Designing a minibinder against an RNA polymerase sigma24 factor

How does a small protein grip a helical surface that mixes greasy and charged side chains? On this RNA polymerase sigma24 factor from Actinomycetota, methionines, alanines and aromatic rings lie among acids and bases. A binder has to cover the nonpolar parts without stranding the charges.

The target sequence, possibly a single domain: MRKADEQGFREFAAANAASLRRTAYLFCGDWHTAEDLMQSSLMKMYMAWKRIKDLDNLIAYARKVLLRTWLDEKRRPWRRAEQRDGELPDAADATSDPDTTSAKLWARELVHTALLQVPPRQRAVLVLRYFEDLSVAEVAVAMGCTEGTVKSQTARGLATLRAIVEKLDSSSGRVAS

The 63-residue starting binder: MEKLFEIKKRKELEEGKVVRLKPLLPNLSAVGQRKGDTLYVLVYDKETNEFFFQYIPIEDIED

Computed backbone of the complex, before any changes:
């Protein structure tokens, strides 16, 4: 890669590393794994840099690569060790968000905890549709599936998430009959 | 080339597969990808938020 192309890549990576790491965290719930996903995705972008450097929306491309990298990792058999009790995303990272109130913090943690219990493909669709605001068509391209599959996985994912949230909320609310 | 990372054995470096490399310095992290006869290494310095590269010939990596 030429020095000018390398510098462009380094600038893009430095500017977007935090955002990509945060998105990866939504997929996996573990900051160590999220950093690994971010770096792997950036390596893939580096290897493609000559082809992609002139795209108008590189961050959208990067998020697609991040998703593909994560889903490919979930298919590898040895990844079962990564399903041990996950290290908690600690409150320190949540408290670095200056606009978070106690009620908003609880709601975010409840939804995120529930999201981590959703099966990976359903979780991917939910993250992309509702946290990354991608259209059904964009998610279909990113996941390499049909729009029908995206719609069905969205419906299943929402039902699964709702059930988990209700279970967690019921467990924390002792006054429920 | 300077040794900033523990390099896995050549057989653990599959063509095109991104692997984590264990850094010798605590603030560095690195991934490597083999392409042909070269291991491409992307290094991230978490303290400075900087990325840089190393290129390691596969022939220099132990079997």
């Amino acid at each position: 890669m030429r020095k000018a192309d390398e510098q462009g890549f380094r600038e893009f990576a430095a500017a977007n590393a935090a955002s990509l790491r945060r998105t990866a965290y939504l997929f996996c719930g573990d900051w160590h794994t999220a950093e690994d996903l971010m770096q792997s995705s950036l390596m893939k972008m580096y290897m493609a840099w000559k082809r992609i450097k002139d795209l108008d929306n590189l961050i959208a491309y990067a998020r697609k690569v991040l998703l593909r990298t994560w889903l490919d990792e979930k298919r590898r058999p040895w990844r079962r060790a990564e399903q041990r009790d996950g290290e908690l995303p600690d409150a320190a990272d949540a408290t670095s968000d200056p606009d978070t109130t106690s009620a908003k913090l609880w709601a975010r943690e409840l939804v995120h905890t529930a999201l981590l219990q959703v099966p990976p493909r359903q979780r991917a669709v939910l993250v992309l549709r509702y946290f990354e605001d991608l259209s059904v068509a964009e998610v279909a391209v990113a996941m390499g599936c049909t729009e029908g599959t995206v719609k069905s996985q969205t419906a299943r994912g929402l039902a699964t998430l709702r059930a988990i949230v209700e279970k967690l909320d019921s467990s924390s609310g002792r006054v429920a009959s | 080339m300077e040794k900033l990372f523990e390099i896995k054995k050549r057989k653990e470096l599959e063509e095109g597969k991104v692997v984590r490399l264990k850094p010798l310095l605590p603030n560095l992290s690195a991934v490597g990808q083999r392409k042909g006869d070269t291991l491409y290494v992307l290094v991230y310095d978490k303290e400075t938020n900087e990325f840089f590269f190393q290129y390691i010939p596969i022939e220099d990596i132990e079997d």

All structures and outcomes here are computed predictions, with nothing measured. The binder meets the target with three strands and nearby loops. Each round applies substitutions to the incumbent, the best design so far, and is compared with it.

1. What does L42F/K46S/F51I do to the starting binder? Predicted affinity falls sharply. In the incumbent, L42 on strand 2 rests against target F9, L42 and M43, while F51 on strand 3 covers target A13, A14, A17 and L42. Loop residue K46 only grazes target E35. The variant has no reliable placement, but reshaping two hydrophobic contacts at once is a plausible cause.

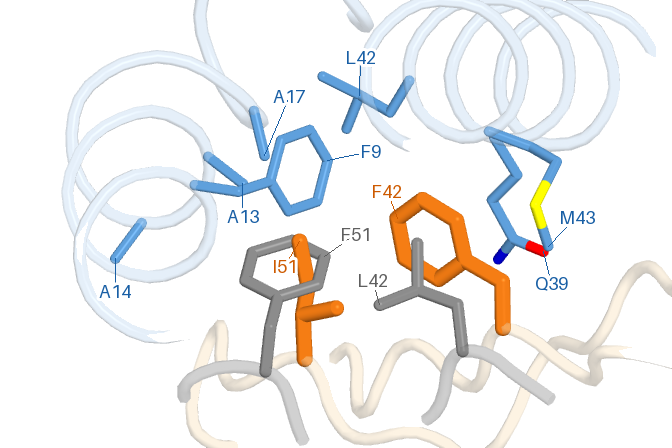
L42F and F51I near target F9, A13, A14, L42 and M43, with old side chains gray, new ones orange and target residues blue. Dashes in these pictures mark polar contacts in a single prediction; a bond that most other predictions lack is treated as absent in the text.

2. How does S29L/K46N/F53Y fare? It ranks far worse. Binder S29 on strand 1 hydrogen-bonds to target Q39, which a leucine side chain cannot do. On strand 3, F53 lies against target E6, F9, R10 and Y46, and tyrosine adds a hydroxyl to accommodate. The variant's position is too uncertain to apportion blame.

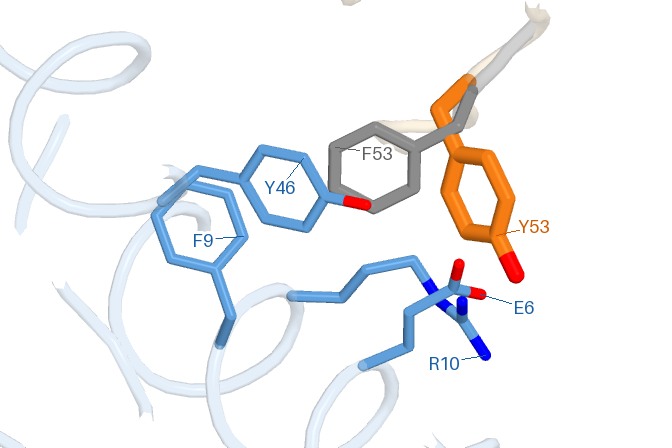
F53Y, laid onto the incumbent's pose, with target E6, F9, R10 and Y46.

3. What comes of K17E/F51V? The binder is predicted to bind much worse, with no dependable docking. Its loop residue K17 sits near target R76, so glutamate could relieve a repulsion. Valine, however, offers far less surface than F51 to the target's alanines, which may outweigh any benefit.

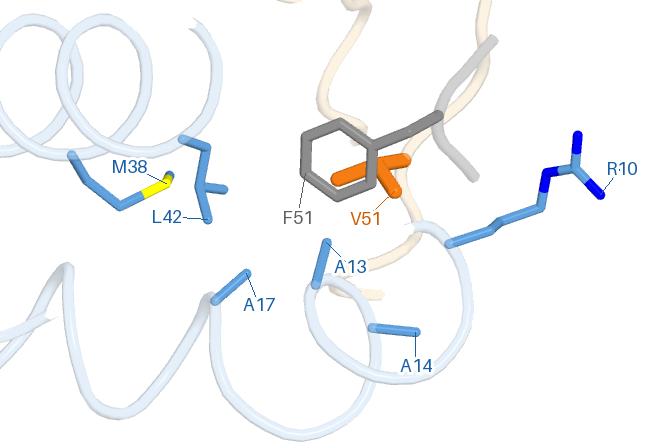
F51V with target A13, A14, A17 and L42.

4. Does R20K/F53Y change the ranking? Yes, it scores below the incumbent. Binder R20, in a loop, forms a salt bridge with target D36. Lysine keeps the charge but has less reach and fewer hydrogen-bond donors. No trustworthy complex emerges, and either substitution could be responsible.

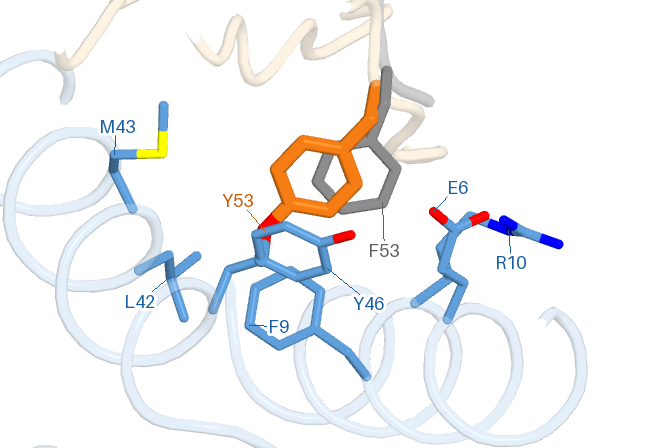
F53Y with target E6, F9, R10 and Y46.

5. Where does R20Y/Q33V/V41M land? It ranks far below the incumbent. Tyrosine removes the charge that pairs with target D36, and valine shortens the strand 1 side chain lying against target M43 and M47. Binder V41 only brushes target M43. Lost charge and reach may both matter, though the new arrangement is unresolved.

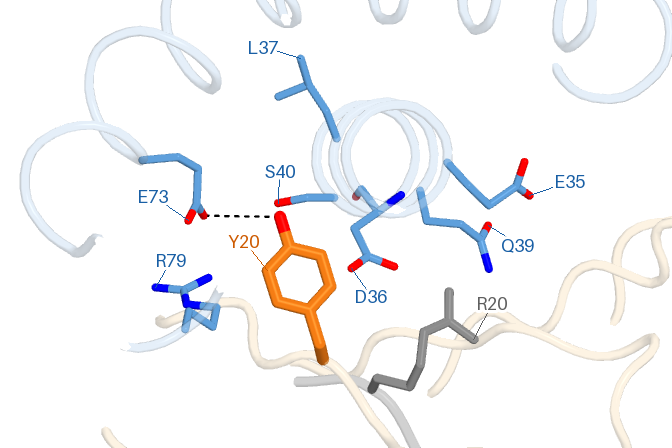
R20Y with target E35, D36, Q39 and S40.

6. What happens with K17E/V31N/F51Q? Predicted affinity drops steeply, and the binder finds no convincing position. Its V31, on strand 1, normally nestles against target Q39 and M43. Both it and F51 become polar amides, which probably suit these largely nonpolar contacts poorly. The starting design remains the incumbent.

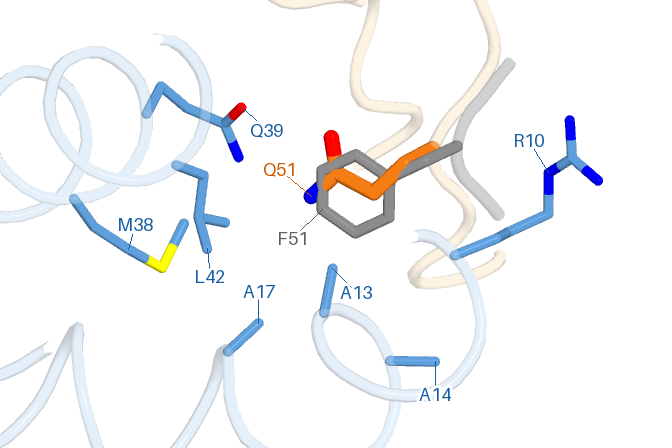
F51Q with target A13, A14, A17 and L42.

7. What does Y44R do on strand 2? Predicted affinity rises sharply. The tyrosine lay against target M38 and Q39. Arginine keeps the M38 contact and forms a salt bridge with target E35, while binder S29 gains hydrogen bonds involving target E35 and Q39. This polar network appears to outweigh the nearby positive charge of target R21. The variant becomes the incumbent.

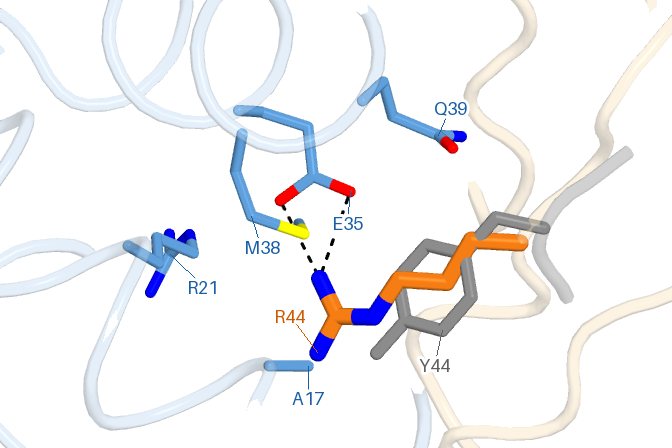
Y44R with target R21, E35, M38 and Q39.

8. Does Y40F, also on strand 2, make a difference? The ranking is essentially unchanged. Either ring sits against target Y46 and M47, suggesting that the hydroxyl contributes little. The incumbent keeps its tyrosine.

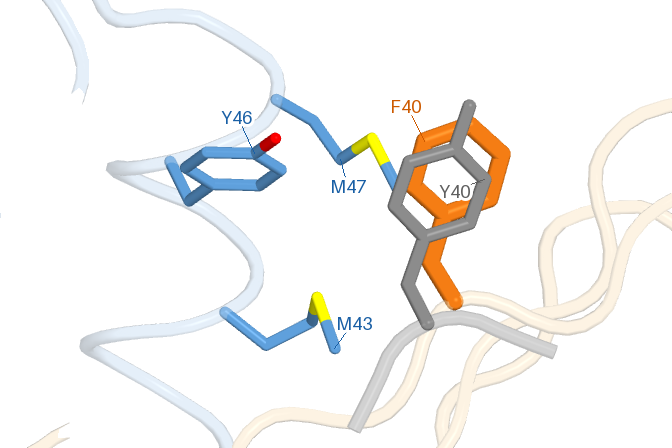
Y40F with target M43, Y46 and M47.

9. How does T48K/F53I compare? It scores above the incumbent, and both substitutions are carried forward. Binder loop position 48 has no lasting target contact before or after. Isoleucine at 53 retains target E6 and Y46 but loses F9 in this model, and binder K35 replaces Q33 against target M47. These contacts do not explain the gain, and neither substitution can be credited alone.

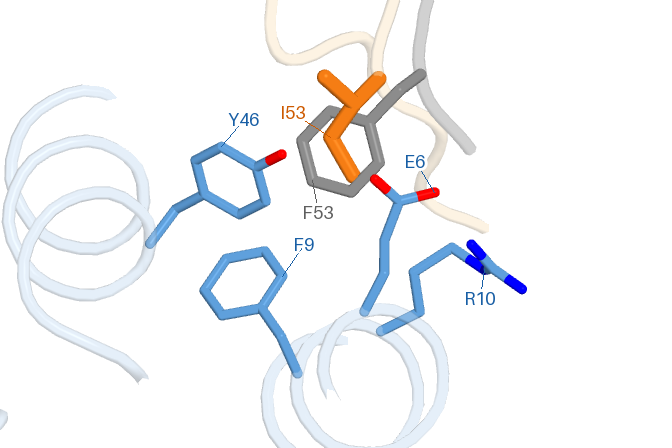
F53I with target E6, F9, R10 and Y46.

10. What follows from Q33M/R44Y? The variant is predicted to bind worse. Methionine at 33 reaches target M47 as well as M43, but tyrosine at 44 gives up the salt bridge to target E35. Binder S29 also loses E35, and binder R20 loses its packing against target D36. Together with round 7, this points to the missing arginine as the likely cost.

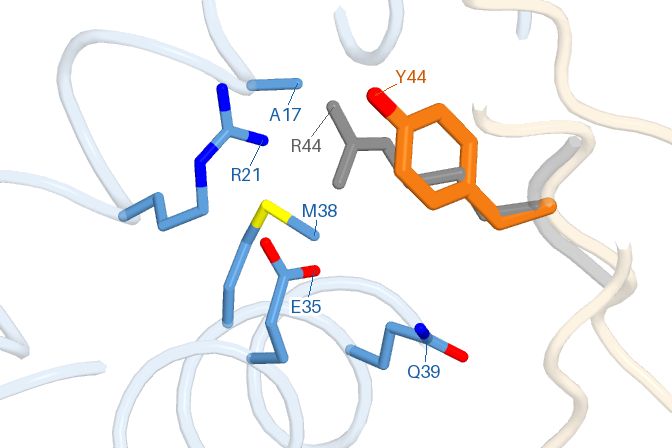
R44Y with target R21, E35, M38 and Q39.

11. How does the incumbent respond to L42F/N49F? It ranks far worse with them, and cannot be placed reliably. Binder N49 on strand 3 hydrogen-bonds to the backbone of target A14, which a phenylalanine side chain cannot do. A ring at binder position 42 may also crowd the space among target F9, L42 and M43.

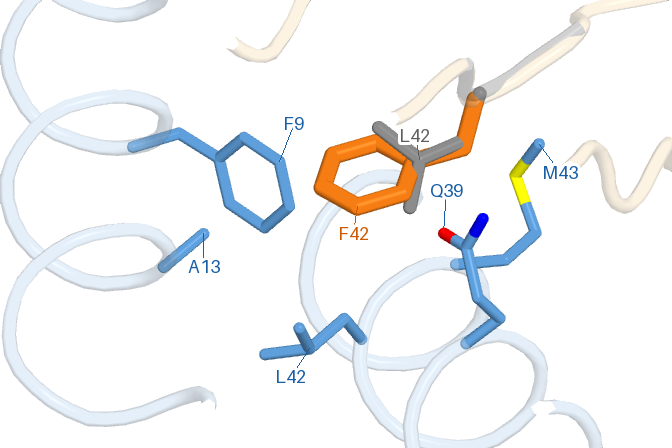
L42F, laid onto the incumbent's pose, with target F9, L42 and M43.

12. What is the effect of K8P/L25K/Y40F? Predicted affinity rises, and all three pass into the new incumbent. Binder loop positions 8 and 25 make no sustained target contact. F40 keeps target Y46 and M47, and binder Q33 regains M47. Since Y40F alone was neutral earlier, the loops may help indirectly, perhaps through proline's stiffness or a more polar surface, but the contacts cannot establish that.

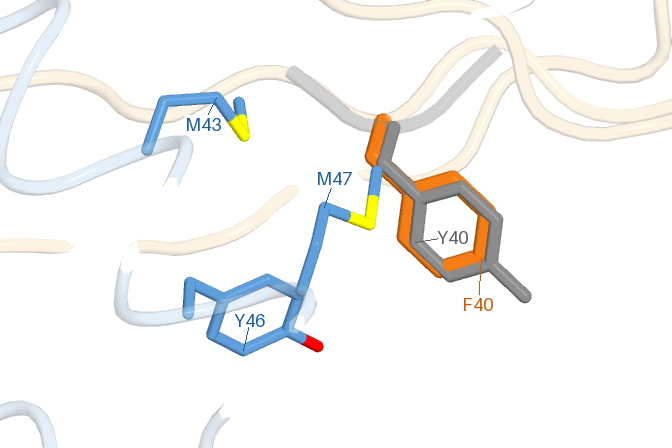
Y40F with target M43, Y46 and M47.

13. Does A30H on strand 1 matter? It does, scoring below the incumbent. Both side chains only skim target Q39. Elsewhere, binder L42 gains a backbone hydrogen bond with that residue, but binder V18, S29 and I53 lose contact with target M43, E35 and R10, respectively. The bulkier histidine may subtly disturb how the sheet sits.

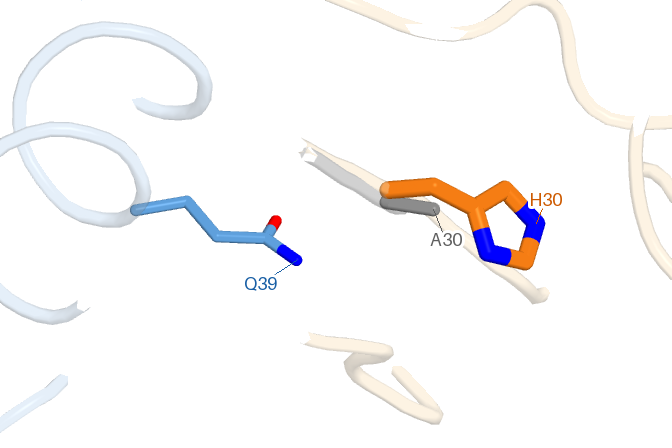
A30H with target Q39.

14. What does L42G/K46M bring? Predicted affinity falls a long way. Methionine at 46 still touches target E35, though without a complementary charge. Glycine at 42 loses target F9 and L42 and scarcely reaches M43. The binder shifts, making some new contacts while its V18 and V31 leave target M43 and its F51 leaves target A14. An unfilled hydrophobic space is a likely contributor.

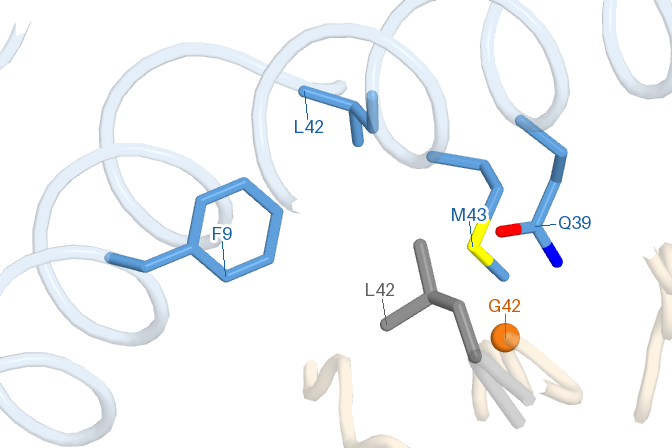
L42G with target F9, Q39, L42 and M43.

15. Where does V31I/L42Y/F52L rank? It comes far below the incumbent, without a credible binding position. Binder F52 hardly meets target R10, whereas V31 and L42 both press on target M43. Enlarging both could overfill that region, although the separate effects are unknown.

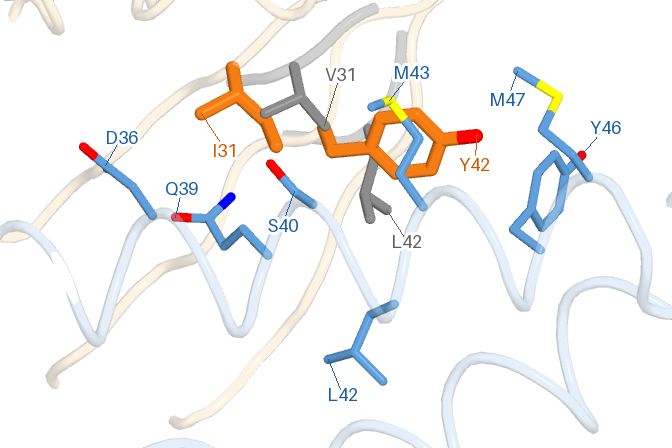
L42Y and V31I with target Q39, L42 and M43.

16. What about R20L/L42N/F51Y? This variant is predicted to bind worse. Leucine at 20 touches target D36 and W78 but forms no salt bridge. Asparagine at 42 only grazes the residues that leucine packed against. Tyrosine at 51 keeps target A13, A14 and L42 and adds R10, but loses A17 and M38. Any of these losses could contribute.

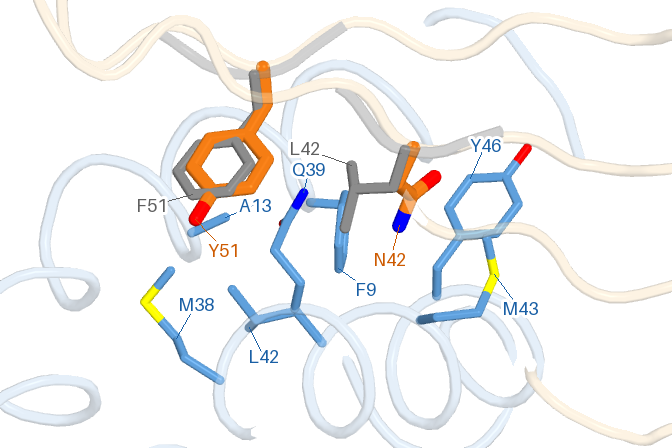
F51Y and L42N with target F9, A13, M38, L42 and M43.

17. How does V41K/F51I turn out? It ranks much worse. Binder position 41 has only marginal contact with target M43 either way. Isoleucine at 51 holds target A13 and A14 but loses A17, M38 and L42, and binder V18 slips off target M43 and K44. The smaller footprint at 51 is a plausible cause, though the lysine may share the blame.

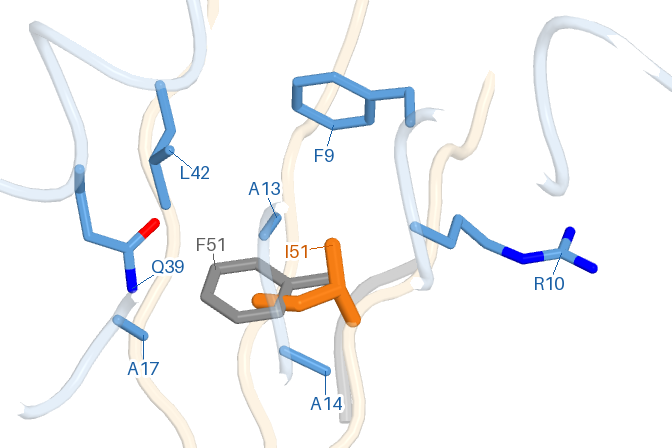
F51I with target A13, A14, A17 and L42.

The best design overall comes from round 12 and carries K8P/L25K/Y40F/Y44R/T48K/F53I. It ranks far above the start, and its interface is predicted with confidence.

The final sequence: MEKLFEIPKRKELEEGKVVRLKPLKPNLSAVGQRKGDTLFVLVRDKEKNEFFIQYIPIEDIED

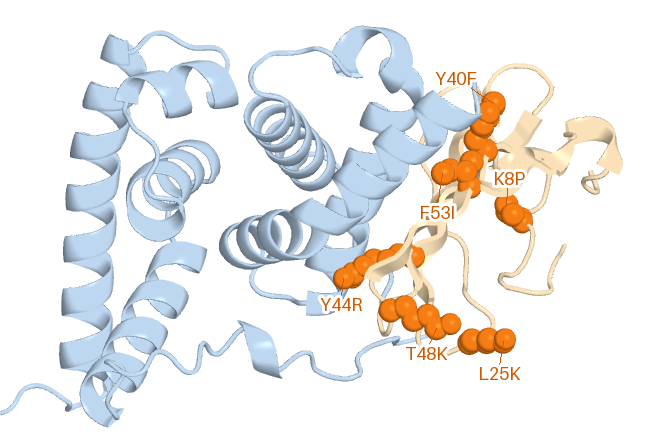
The final complex, with the target pale blue, the binder pale orange and side chains that differ from the start as orange spheres.

What does this target want? The predictions favor a hydrophobic center flanked by charge pairs. Arginine at binder position 44, facing target E35, has the clearest support, and binder S29 bonds to target E35 and Q39 alongside it. Binder R20 supplies a second salt bridge, to target D36.

In the center, the models favor binder L42 against target F9, L42 and M43, and binder F51 across the target's alanines. Binder V18 and V31 help cover target M43. Position 40 accepts either phenylalanine or tyrosine beside target Y46 and M47, and position 53 accepts isoleucine. Binder N49 and Y55 add hydrogen bonds to the target's A14 backbone and to its E6 and Y46, respectively.

The predictions disfavor histidine at binder position 30 and tyrosine in place of R44. Every variant that replaced binder R20, L42 or F51, or carried F53Y, also ranked lower. Those substitutions always came with others, so the case for avoiding each is suggestive rather than settled.